# Fitting a helical minibinder to thioredoxin

The surface covered by this binder lay around the Trp-Cys-Gly-Pro-Cys motif of a thioredoxin from Pseudomonadota, the motif with which thioredoxins reduce disulfides. It offered an exposed tryptophan, the beginning of a helix, and neighboring loops that mixed greasy and charged side chains. The binder was a miniprotein of 64 residues.

Target sequence: MNDSLHIACPHCDAVNRVPASKLKSHPVCGKCKQALFQAQPLELTAANFQQHVTRNDIPVLVDFWAPWCGPCRMMAPAFAQAAHLLEPEMRLAKLNTEAEQALAGRFNIRSIPTLAIFRGGQEIARQPGAMDATNIVRWARSQI

Starting binder sequence: MSEVEILEEISEDLRVLGYRIFRDLHRAAKKSGDKEFKKEVESLIKEYWAFYYAIEAILLRKKQ

The two are predicted to dock like this:
């Protein structure tokens, strides 16, 4: 009976109620009508953080990065590939530590890139350093 | 400590130090409005990550 999941839309940030049985059936956002899962990491900001990290019922894998960080830029294709493999099991998101200095500061990031997994608004795992897509997927699945 | 363990520690140290230094230095360059300073900072960042990649290349070869 209570098998619905709250899924934040990566396009308009609206929180949608989606039956768990329909999660893999290409659900669309009730507000903006775009697909809720397009295998494209979302941009996480102070404005949408609560919707995606706290009010979202699936785990969120966050890539903390910066434009000046060479290793971060080199990992970006692998992180995008991981979105193809992990959705809808997980939402993938990127947090630009230069654009979101105050938000990034809350997490005591010591190096970049760093991957972190949030579930129910809580950080449950963290992995510093770059990984390829296979290792991102393997690590992420082992944590949930 | 083995050569691999030394290189792994250096690689981690470079990621930690690079984040600390260039977060602050990049922000200072943007705030200053000094175009020459900004170019100098961007060049230093590129050289630093080039050095990091050189360390990573050595490490990869040692692990094979």
């Amino acid at each position: 009976m209570n098998d619905s999941l709250h899924i934040a839309c990566p396009h308009c940030d609206a929180v949608n109620r989606v039956p768990a049985s329909k999660l893999k059936s290409h659900p669309v956002c009730g507000k903006c009508k775009q697909a809720l899962f397009q295998a494209q990491p979302l941009e996480l900001t102070a404005a949408n953080f609560q919707q995606h990290v706290t009010r979202n019922d699936i785990p969120v894998l966050v890539d903390f990065w910066a434009p000046w960080c060479g290793p971060c830029r080199m990992m970006a294709p692998a992180f995008a590939q991981a979105a193809h493999l992990l959705e809808p099991e997980m939402r993938l998101a990127k947090l630009n530590t230069e654009a979101e200095q105050a938000l990034a500061g809350r997490f005591n990031i010591r190096s970049i890139p760093t991957l972190a997994i949030f579930r129910g608004g809580q950080e449950i795992a963290r992995q510093p350093g770059a990984m390829d897509a296979t290792n991102i997927v393997r690590w992420a699945r082992s944590q949930i | 400590m083995s050569e691999v363990e030394i290189l792994e520690e250096i690689s981690e140290d470079l990621r930690v130090l690079g984040y600390r230094i260039f977060r602050d230095l990049h922000r200072a360059a943007k705030k200053s409005g000094d175009k020459e300073f900004k170019k100098e900072v961007e060049s230093l960042i590129k050289e630093y990550w080039a050095f990091y990649y050189a360390i990573e290349a050595i490490l990869l070869r040692k692990k094979q």

The binder's first helix ran past the target's Trp68, reaching the loop from Ile109 to Ile112 and Gly129 in one direction, and Glu98 and Gln101 in the other. Its second helix covered the target's Trp68, Cys69, Gly70, Pro71 and Met74.

All the structures and binding changes here were predicted by a computational model, and none was observed in an experiment. Each mutant was built on, and compared with, the best design up to that point, which we will call the template.

## Ile45 to Gln

We began on the binder's second helix, where Ile45 rested against the target's Trp68, and changed it to Gln. Predicted affinity decreased.

The glutamine still touched Trp68 and even made a hydrogen bond to its backbone. However, the binder's Trp49 lost its own bond to that backbone and its contact with the target's Cys69, while the binder's Arg27 lost a hydrogen bond to the target's Gln101. In this setting, the new bond apparently did not repay what was disturbed.

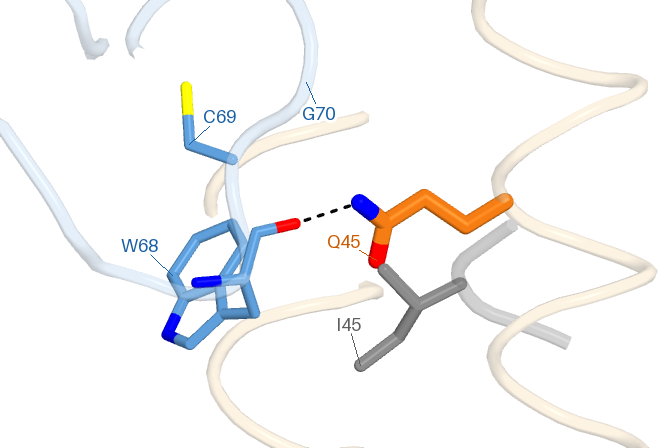
Binder Ile45 to Gln beside target Trp68, Cys69 and Gly70, with the old side chain in gray, the new one in orange and the target's residues in blue. Dashes in these pictures mark polar contacts in a single prediction; the text goes by what most predictions agree on, which may be fewer bonds.

## Phe22 to Ile, Arg27 to Asn and Ile45 to Asp

The binder's Phe22 and Ile45 both lay against the target's Trp68, and its Arg27 formed a salt bridge with Glu98 and a hydrogen bond with Gln101. With these changed to Ile, Asp and Asn, respectively, the mutant was expected to be a much weaker binder.

Ile22 and Asp45 still reached Trp68, and Asn27 bonded to Gln101, but the salt bridge was gone. Removing an aromatic ring and placing a charge beside the tryptophan could both have been costly, although this mutant could not separate the three mutations.

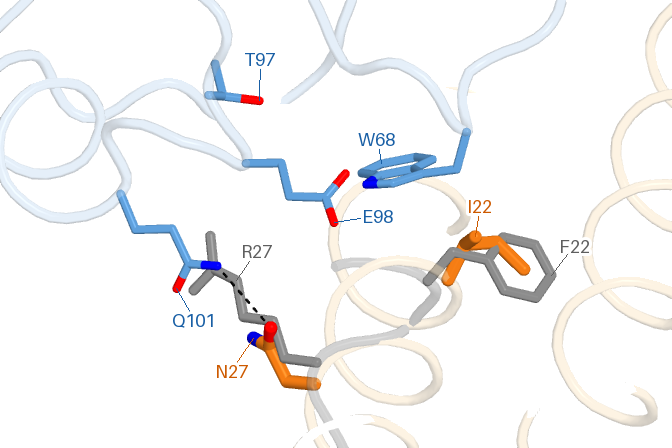
Binder Arg27 to Asn and Phe22 to Ile, with target Trp68, Thr97, Glu98 and Gln101.

## Tyr19 to Asp

Tyr19, on the binder's first helix, spanned the target's Trp68 and the loop of Ile109, Arg110, Ser111 and Ile112. When it alone became Asp, predicted affinity fell sharply.

The aspartate touched only Trp68. The binder also shifted, losing its contacts with the target's Gly129 and Gln101 and picking up others, including a salt bridge from its Glu42 to the target's Arg73. A short, charged side chain probably could not fill the largely nonpolar space that the ring had occupied.

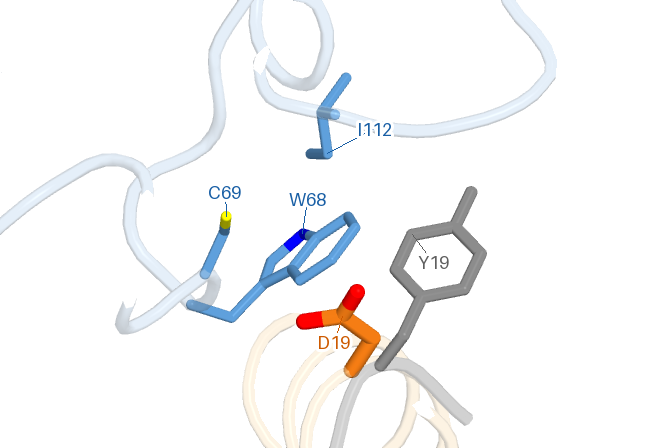
Binder Tyr19 to Asp with target Trp68, Cys69 and Ile112, the old binder laid onto the new pose.

## Arg27 to Tyr

Next, the binder's Arg27, the partner of the target's Glu98 and Gln101, was changed on its own to Tyr. The model rated this mutant about as likely to bind as the template.

The tyrosine only grazed Gln101, but the target's Glu98 found other partners in the binder: a hydrogen bond from His26 and a salt bridge from Lys30. That substitution may explain why the arginine could be spared.

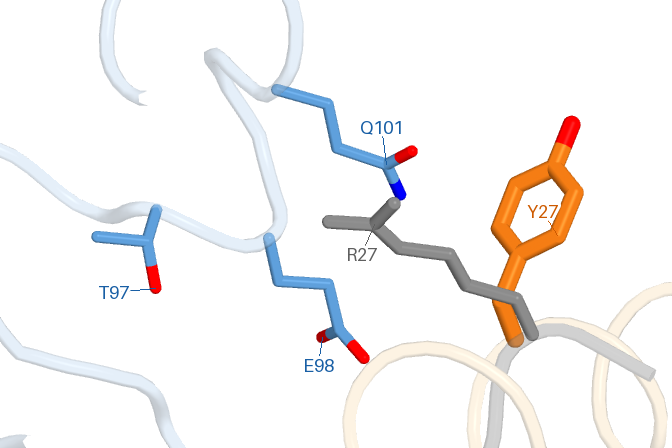
Binder Arg27 to Tyr, with target Thr97, Glu98 and Gln101.

## Tyr19 to Gln, Arg27 to His and Tyr52 to Leu

This mutant changed the binder's Tyr19, between the target's Trp68 and the Ile109 loop, to Gln; its Arg27, facing Glu98 and Gln101, to His; and its Tyr52, resting on Pro71, to Leu. By the model, it was far less likely to bind.

No reliable placement on the target emerged, so there were no new contacts to read. The earlier aspartate made the loss of the ring at position 19 a suspect, but the other mutations may have contributed.

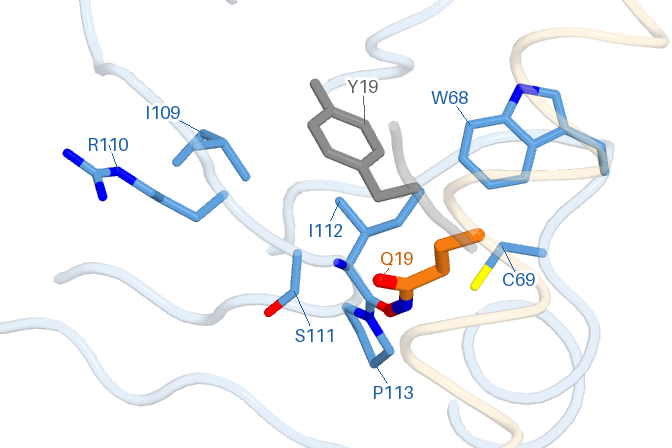
Binder Tyr19 to Gln, with target Trp68, Cys69 and the stretch from Ile109 to Pro113.

## Arg20 to Gln

The binder's Arg20, on the first helix, had no consistent partner on the target. Changing it to Gln left predicted affinity essentially where it was.

The glutamine found no lasting partner either. Although it sat next in sequence to Tyr19, this position seemed to lie outside the working interface.

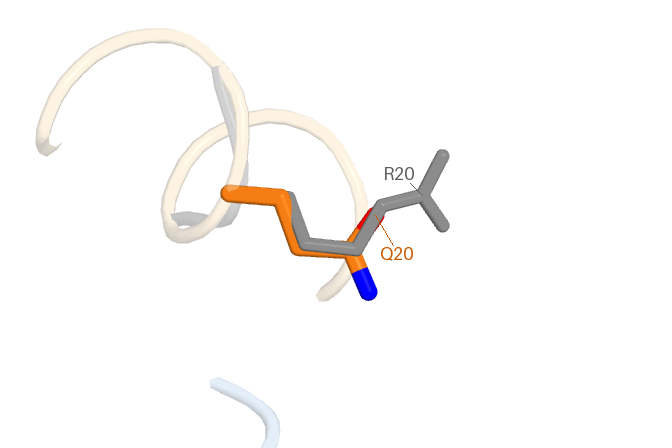
Binder Arg20 to Gln, with no target residue near enough to be drawn.

## Asp24 to Glu, His26 to Tyr and Trp49 to Lys

The binder's Asp24, which made no regular contact, became Glu, and His26, against the target's Trp68, became Tyr. Trp49, which bonded to the backbone of the target's Trp68 and covered Cys69, Gly70 and Pro71, became Lys. A far weaker binder was predicted.

The model could not settle on a bound arrangement. A flexible, charged lysine seemed a poor replacement for a broad ring over that nonpolar patch, though this mutation was never tested alone.

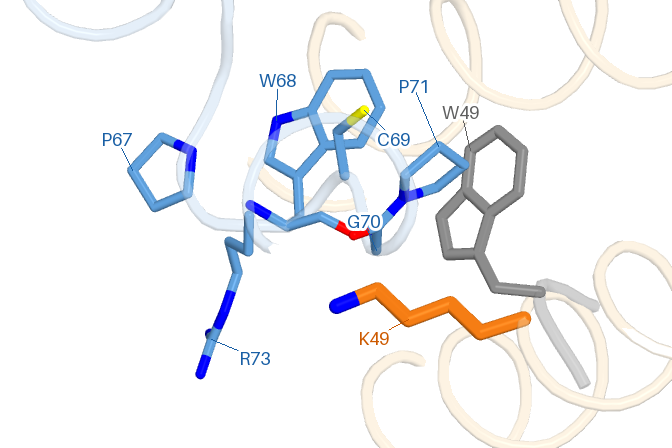
Binder Trp49 to Lys, laid onto the earlier design's pose, with target Pro67 to Pro71 and Arg73.

## His26 to Phe

The binder's His26, which bordered the target's Trp68, was then changed by itself to Phe. Predicted affinity hardly moved.

The phenylalanine kept the Trp68 contact and also touched the target's Glu98. The position evidently accepted a ring without polar atoms, but the extra contact brought no clear benefit.

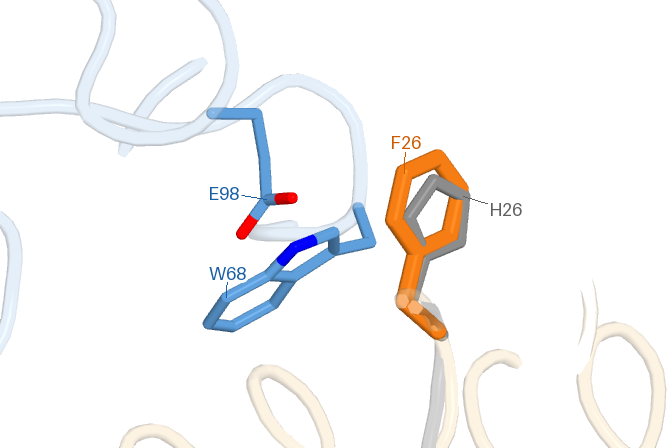
Binder His26 to Phe, with target Trp68 and Glu98.

## Lys31 to Glu

Lys31, on the binder's first helix, did not regularly touch the target. Its charge was reversed by a mutation to Glu. Predicted affinity increased, and this mutant became the template.

Glu31 also stayed clear of the target, but the partners of the target's Glu98 changed. The binder's Arg27 gave up its salt bridge, Lys30 formed one, and His26 added a hydrogen bond. The glutamate may have redirected nearby side chains, yet much the same rearrangement had accompanied Arg27 to Tyr without a gain, so the contacts did not fully explain the result.

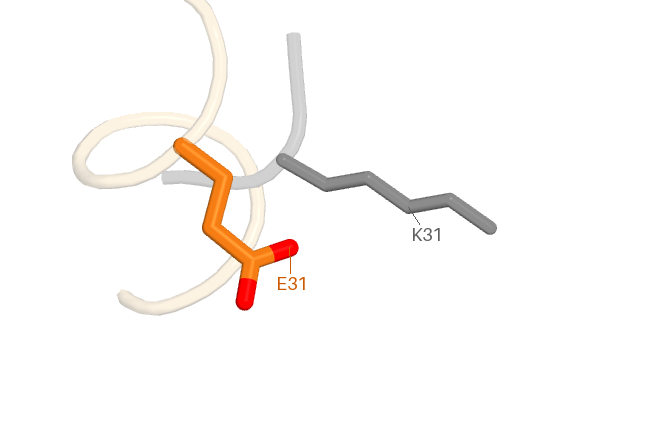
Binder Lys31 to Glu, with no target residue close enough to appear.

## Trp49 to Tyr

In the new template, the binder's Trp49 lay across the target's Trp68, Cys69, Gly70 and Pro71 and bonded to the Trp68 backbone. With Tyr there, the design was expected to be a stronger binder, and the mutation was carried forward.

The tyrosine touched just Trp68 and Pro71, and the backbone bond disappeared. The smaller ring with its polar tip may have fitted more comfortably, but the contacts alone would not have suggested a gain.

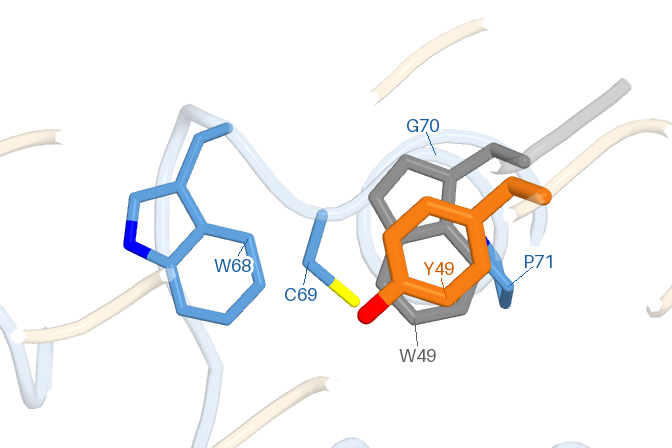
Binder Trp49 to Tyr, with target Trp68, Cys69, Gly70 and Pro71.

## Tyr19 to Trp, His26 to Tyr and Tyr53 to Phe

Here the binder's Tyr19, spanning the target's Trp68 and Ile109 loop, became Trp. His26, touching Trp68 and bonded to Glu98, became Tyr, and Tyr53, touching Pro71 and bonded to the Gly70 backbone, became Phe. The model judged this mutant more likely to bind, and all three mutations entered the template.

Trp19 kept the old contacts, reached the target's Thr97 and made a hydrogen bond to the backbone of Ile109. Tyr26 lay against Trp68 and Glu98, while Phe53 covered Gly70, Pro71 and Met74. The binder's Tyr49 now reached Cys69 and Gly70, and Arg27 took the salt bridge back from Lys30. Better aromatic packing was a plausible cause, but no single mutation could be credited.

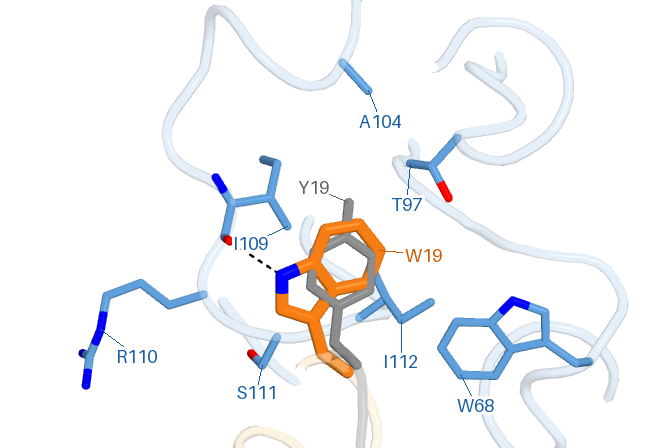
Binder Tyr19 to Trp, with target Trp68, Thr97, Ala104 and Ile109 to Ile112.

## Phe22 to Met, Tyr52 to Phe and Phe53 to Leu

The binder's Phe22, against the target's Trp68, became Met. Tyr52, on Pro71, became Phe, and Phe53, over Gly70, Pro71 and Met74, became Leu. Predicted affinity dropped steeply.

Met22 only brushed Trp68, and neither Phe52 nor Leu53 held on to the target. The binder's Trp19 also lost Thr97 and its backbone bond. All the replacements were hydrophobic, which suggested that greasiness without the matching shape was insufficient.

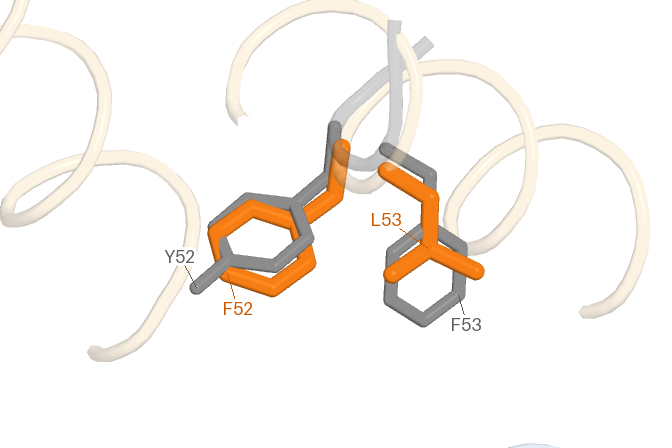
Binder Phe53 to Leu and Tyr52 to Phe, the old binder laid onto the new pose, with no target residue near enough to be drawn.

## Trp19 to Met, Tyr52 to Leu and Phe53 to Tyr

The binder's Trp19, lodged among the target's Trp68, Thr97 and Ile109 loop, became Met. Tyr52 and Phe53, which shared the target's Pro71, became Leu and Tyr. This combination was expected to bind much more weakly.

Met19 retained Trp68 and the loop but lacked Thr97 and the hydrogen bond. Leu52 scarcely reached Pro71, Tyr53 touched only Met74, and the binder's Tyr49 lost Cys69 and Gly70. Both helices seemed to have loosened, so the cost could not be assigned to one site.

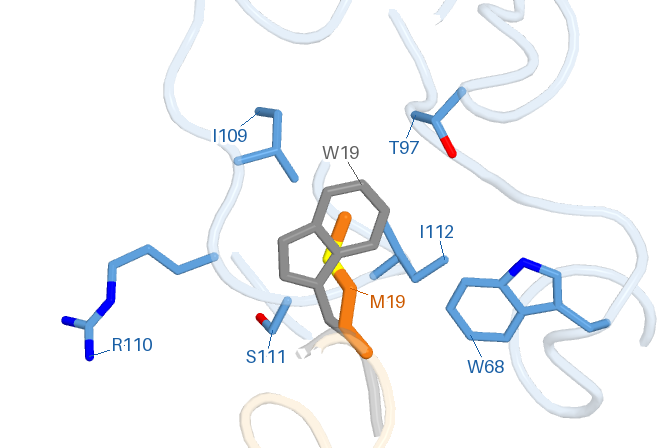
Binder Trp19 to Met, with target Trp68, Thr97 and Ile109 to Ile112.

## Tyr49 to Phe

The binder's Tyr49 covered the target from Trp68 to Pro71, and changing it to Phe removed only a hydroxyl group. By the model, binding became less likely.

The phenylalanine touched the same residues, so the contacts offered no explanation. Since tyrosine had also outperformed tryptophan, this site may have preferred a single ring with a polar tip.

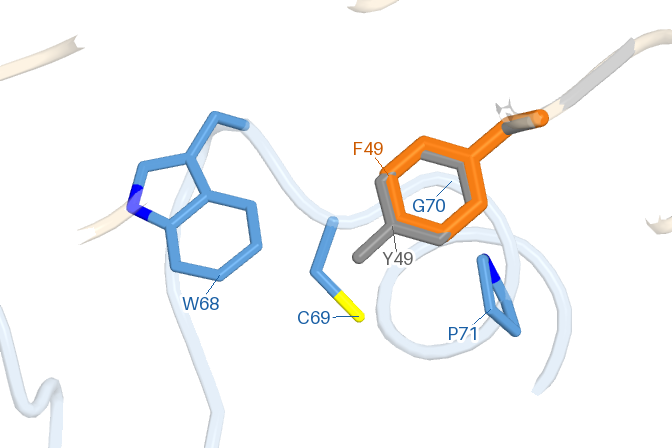
Binder Tyr49 to Phe, with target Trp68, Cys69, Gly70 and Pro71.

## Trp19 to Tyr

The binder's Trp19, which touched the target's Trp68, Thr97 and Ile109 loop and bonded to the Ile109 backbone, was returned to Tyr. Predicted affinity stayed about level, and the template kept its tryptophan.

The tyrosine reached the same residues without the hydrogen bond. Filling the space with a large ring therefore seemed to matter more than that bond, and the earlier three-mutation gain probably owed more to positions 26 or 53.

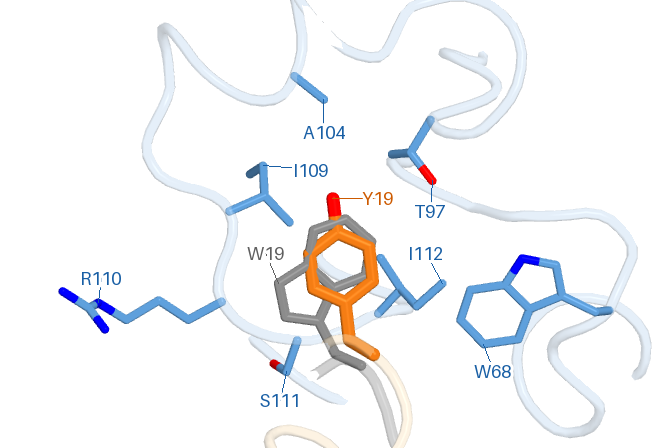
Binder Trp19 to Tyr, with target Trp68, Thr97, Ala104 and Ile109 to Ile112.

## Trp19 to Tyr, Tyr26 to Phe and Ile45 to Gln

This mutant changed the binder's Trp19, between the target's Trp68 and Ile109 loop, to Tyr; its Tyr26, against Trp68 and Glu98, to Phe; and its Ile45, against Trp68, to Gln. It was expected to bind about as well as the template, which was retained.

Tyr19 lacked the Thr97 and Ile109 contacts, Phe26 touched only Trp68, and the binder's Tyr49 lost Trp68 and Cys69. Gln45, however, bonded to the backbones of the target's Trp68 and Gly70, perhaps offsetting those losses. Its effect appeared to depend on its neighbors, since it had lowered predicted affinity in the starting design.

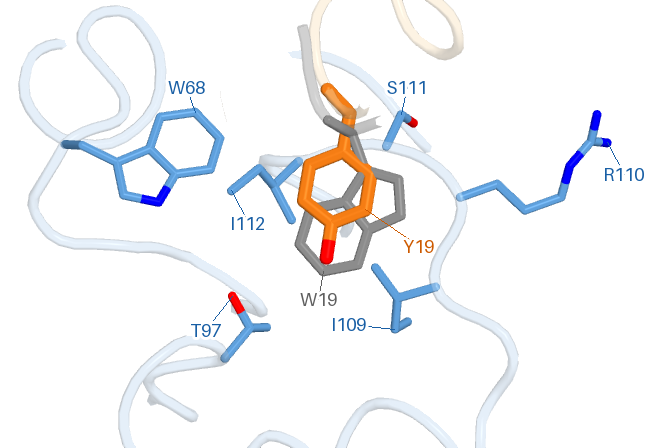
Binder Trp19 to Tyr, with target Trp68, Thr97 and Ile109 to Ile112.

## What this surface wanted from a binder

The best design carried Lys31 to Glu, Trp49 to Tyr, Tyr19 to Trp, His26 to Tyr and Tyr53 to Phe. It had a confidently modelled interface and was predicted to be a far stronger binder than the starting design.

Final binder sequence: MSEVEILEEISEDLRVLGWRIFRDLYRAAKESGDKEFKKEVESLIKEYYAFYFAIEAILLRKKQ

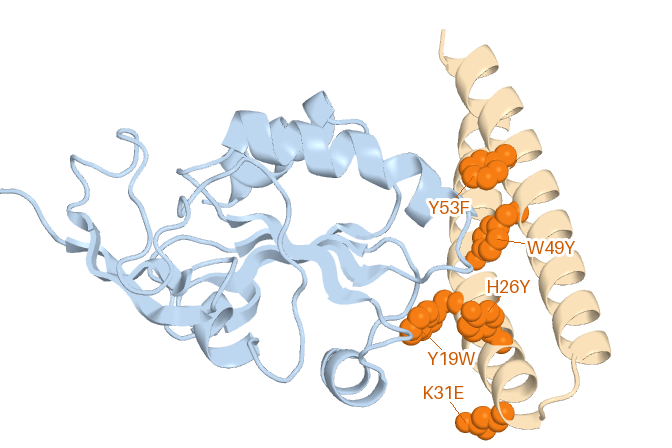
The whole final complex, with the target in pale blue, the binder in pale orange and the side chains that differ from the start as orange spheres.

The predictions favored surrounding the target's Trp68 with aromatic and nonpolar side chains, from binder positions 19, 22, 26, 45 and 49. Position 19 called for a large ring, Trp or Tyr, reaching to the target's Ile109 loop. At position 49, Tyr was preferred to both Trp and Phe. Position 26 accepted several rings, and Ile was the safer choice at 45. The binder's Phe22, and its Tyr52 and Phe53 over the target's Pro71, were part of the best arrangement, although they were only ever changed in combinations.

The polar edge was more forgiving. The target's Glu98 could pair with the binder's Arg27 or Lys30, and Glu was favored over Lys at nearby position 31, for uncertain reasons.

Above all, the predictions argued against a short, charged residue at position 19. Every mutant that replaced an interface ring with a nonaromatic side chain was expected to bind much more weakly, though most carried other mutations too, and an added hydrogen bond was no guarantee of higher predicted affinity.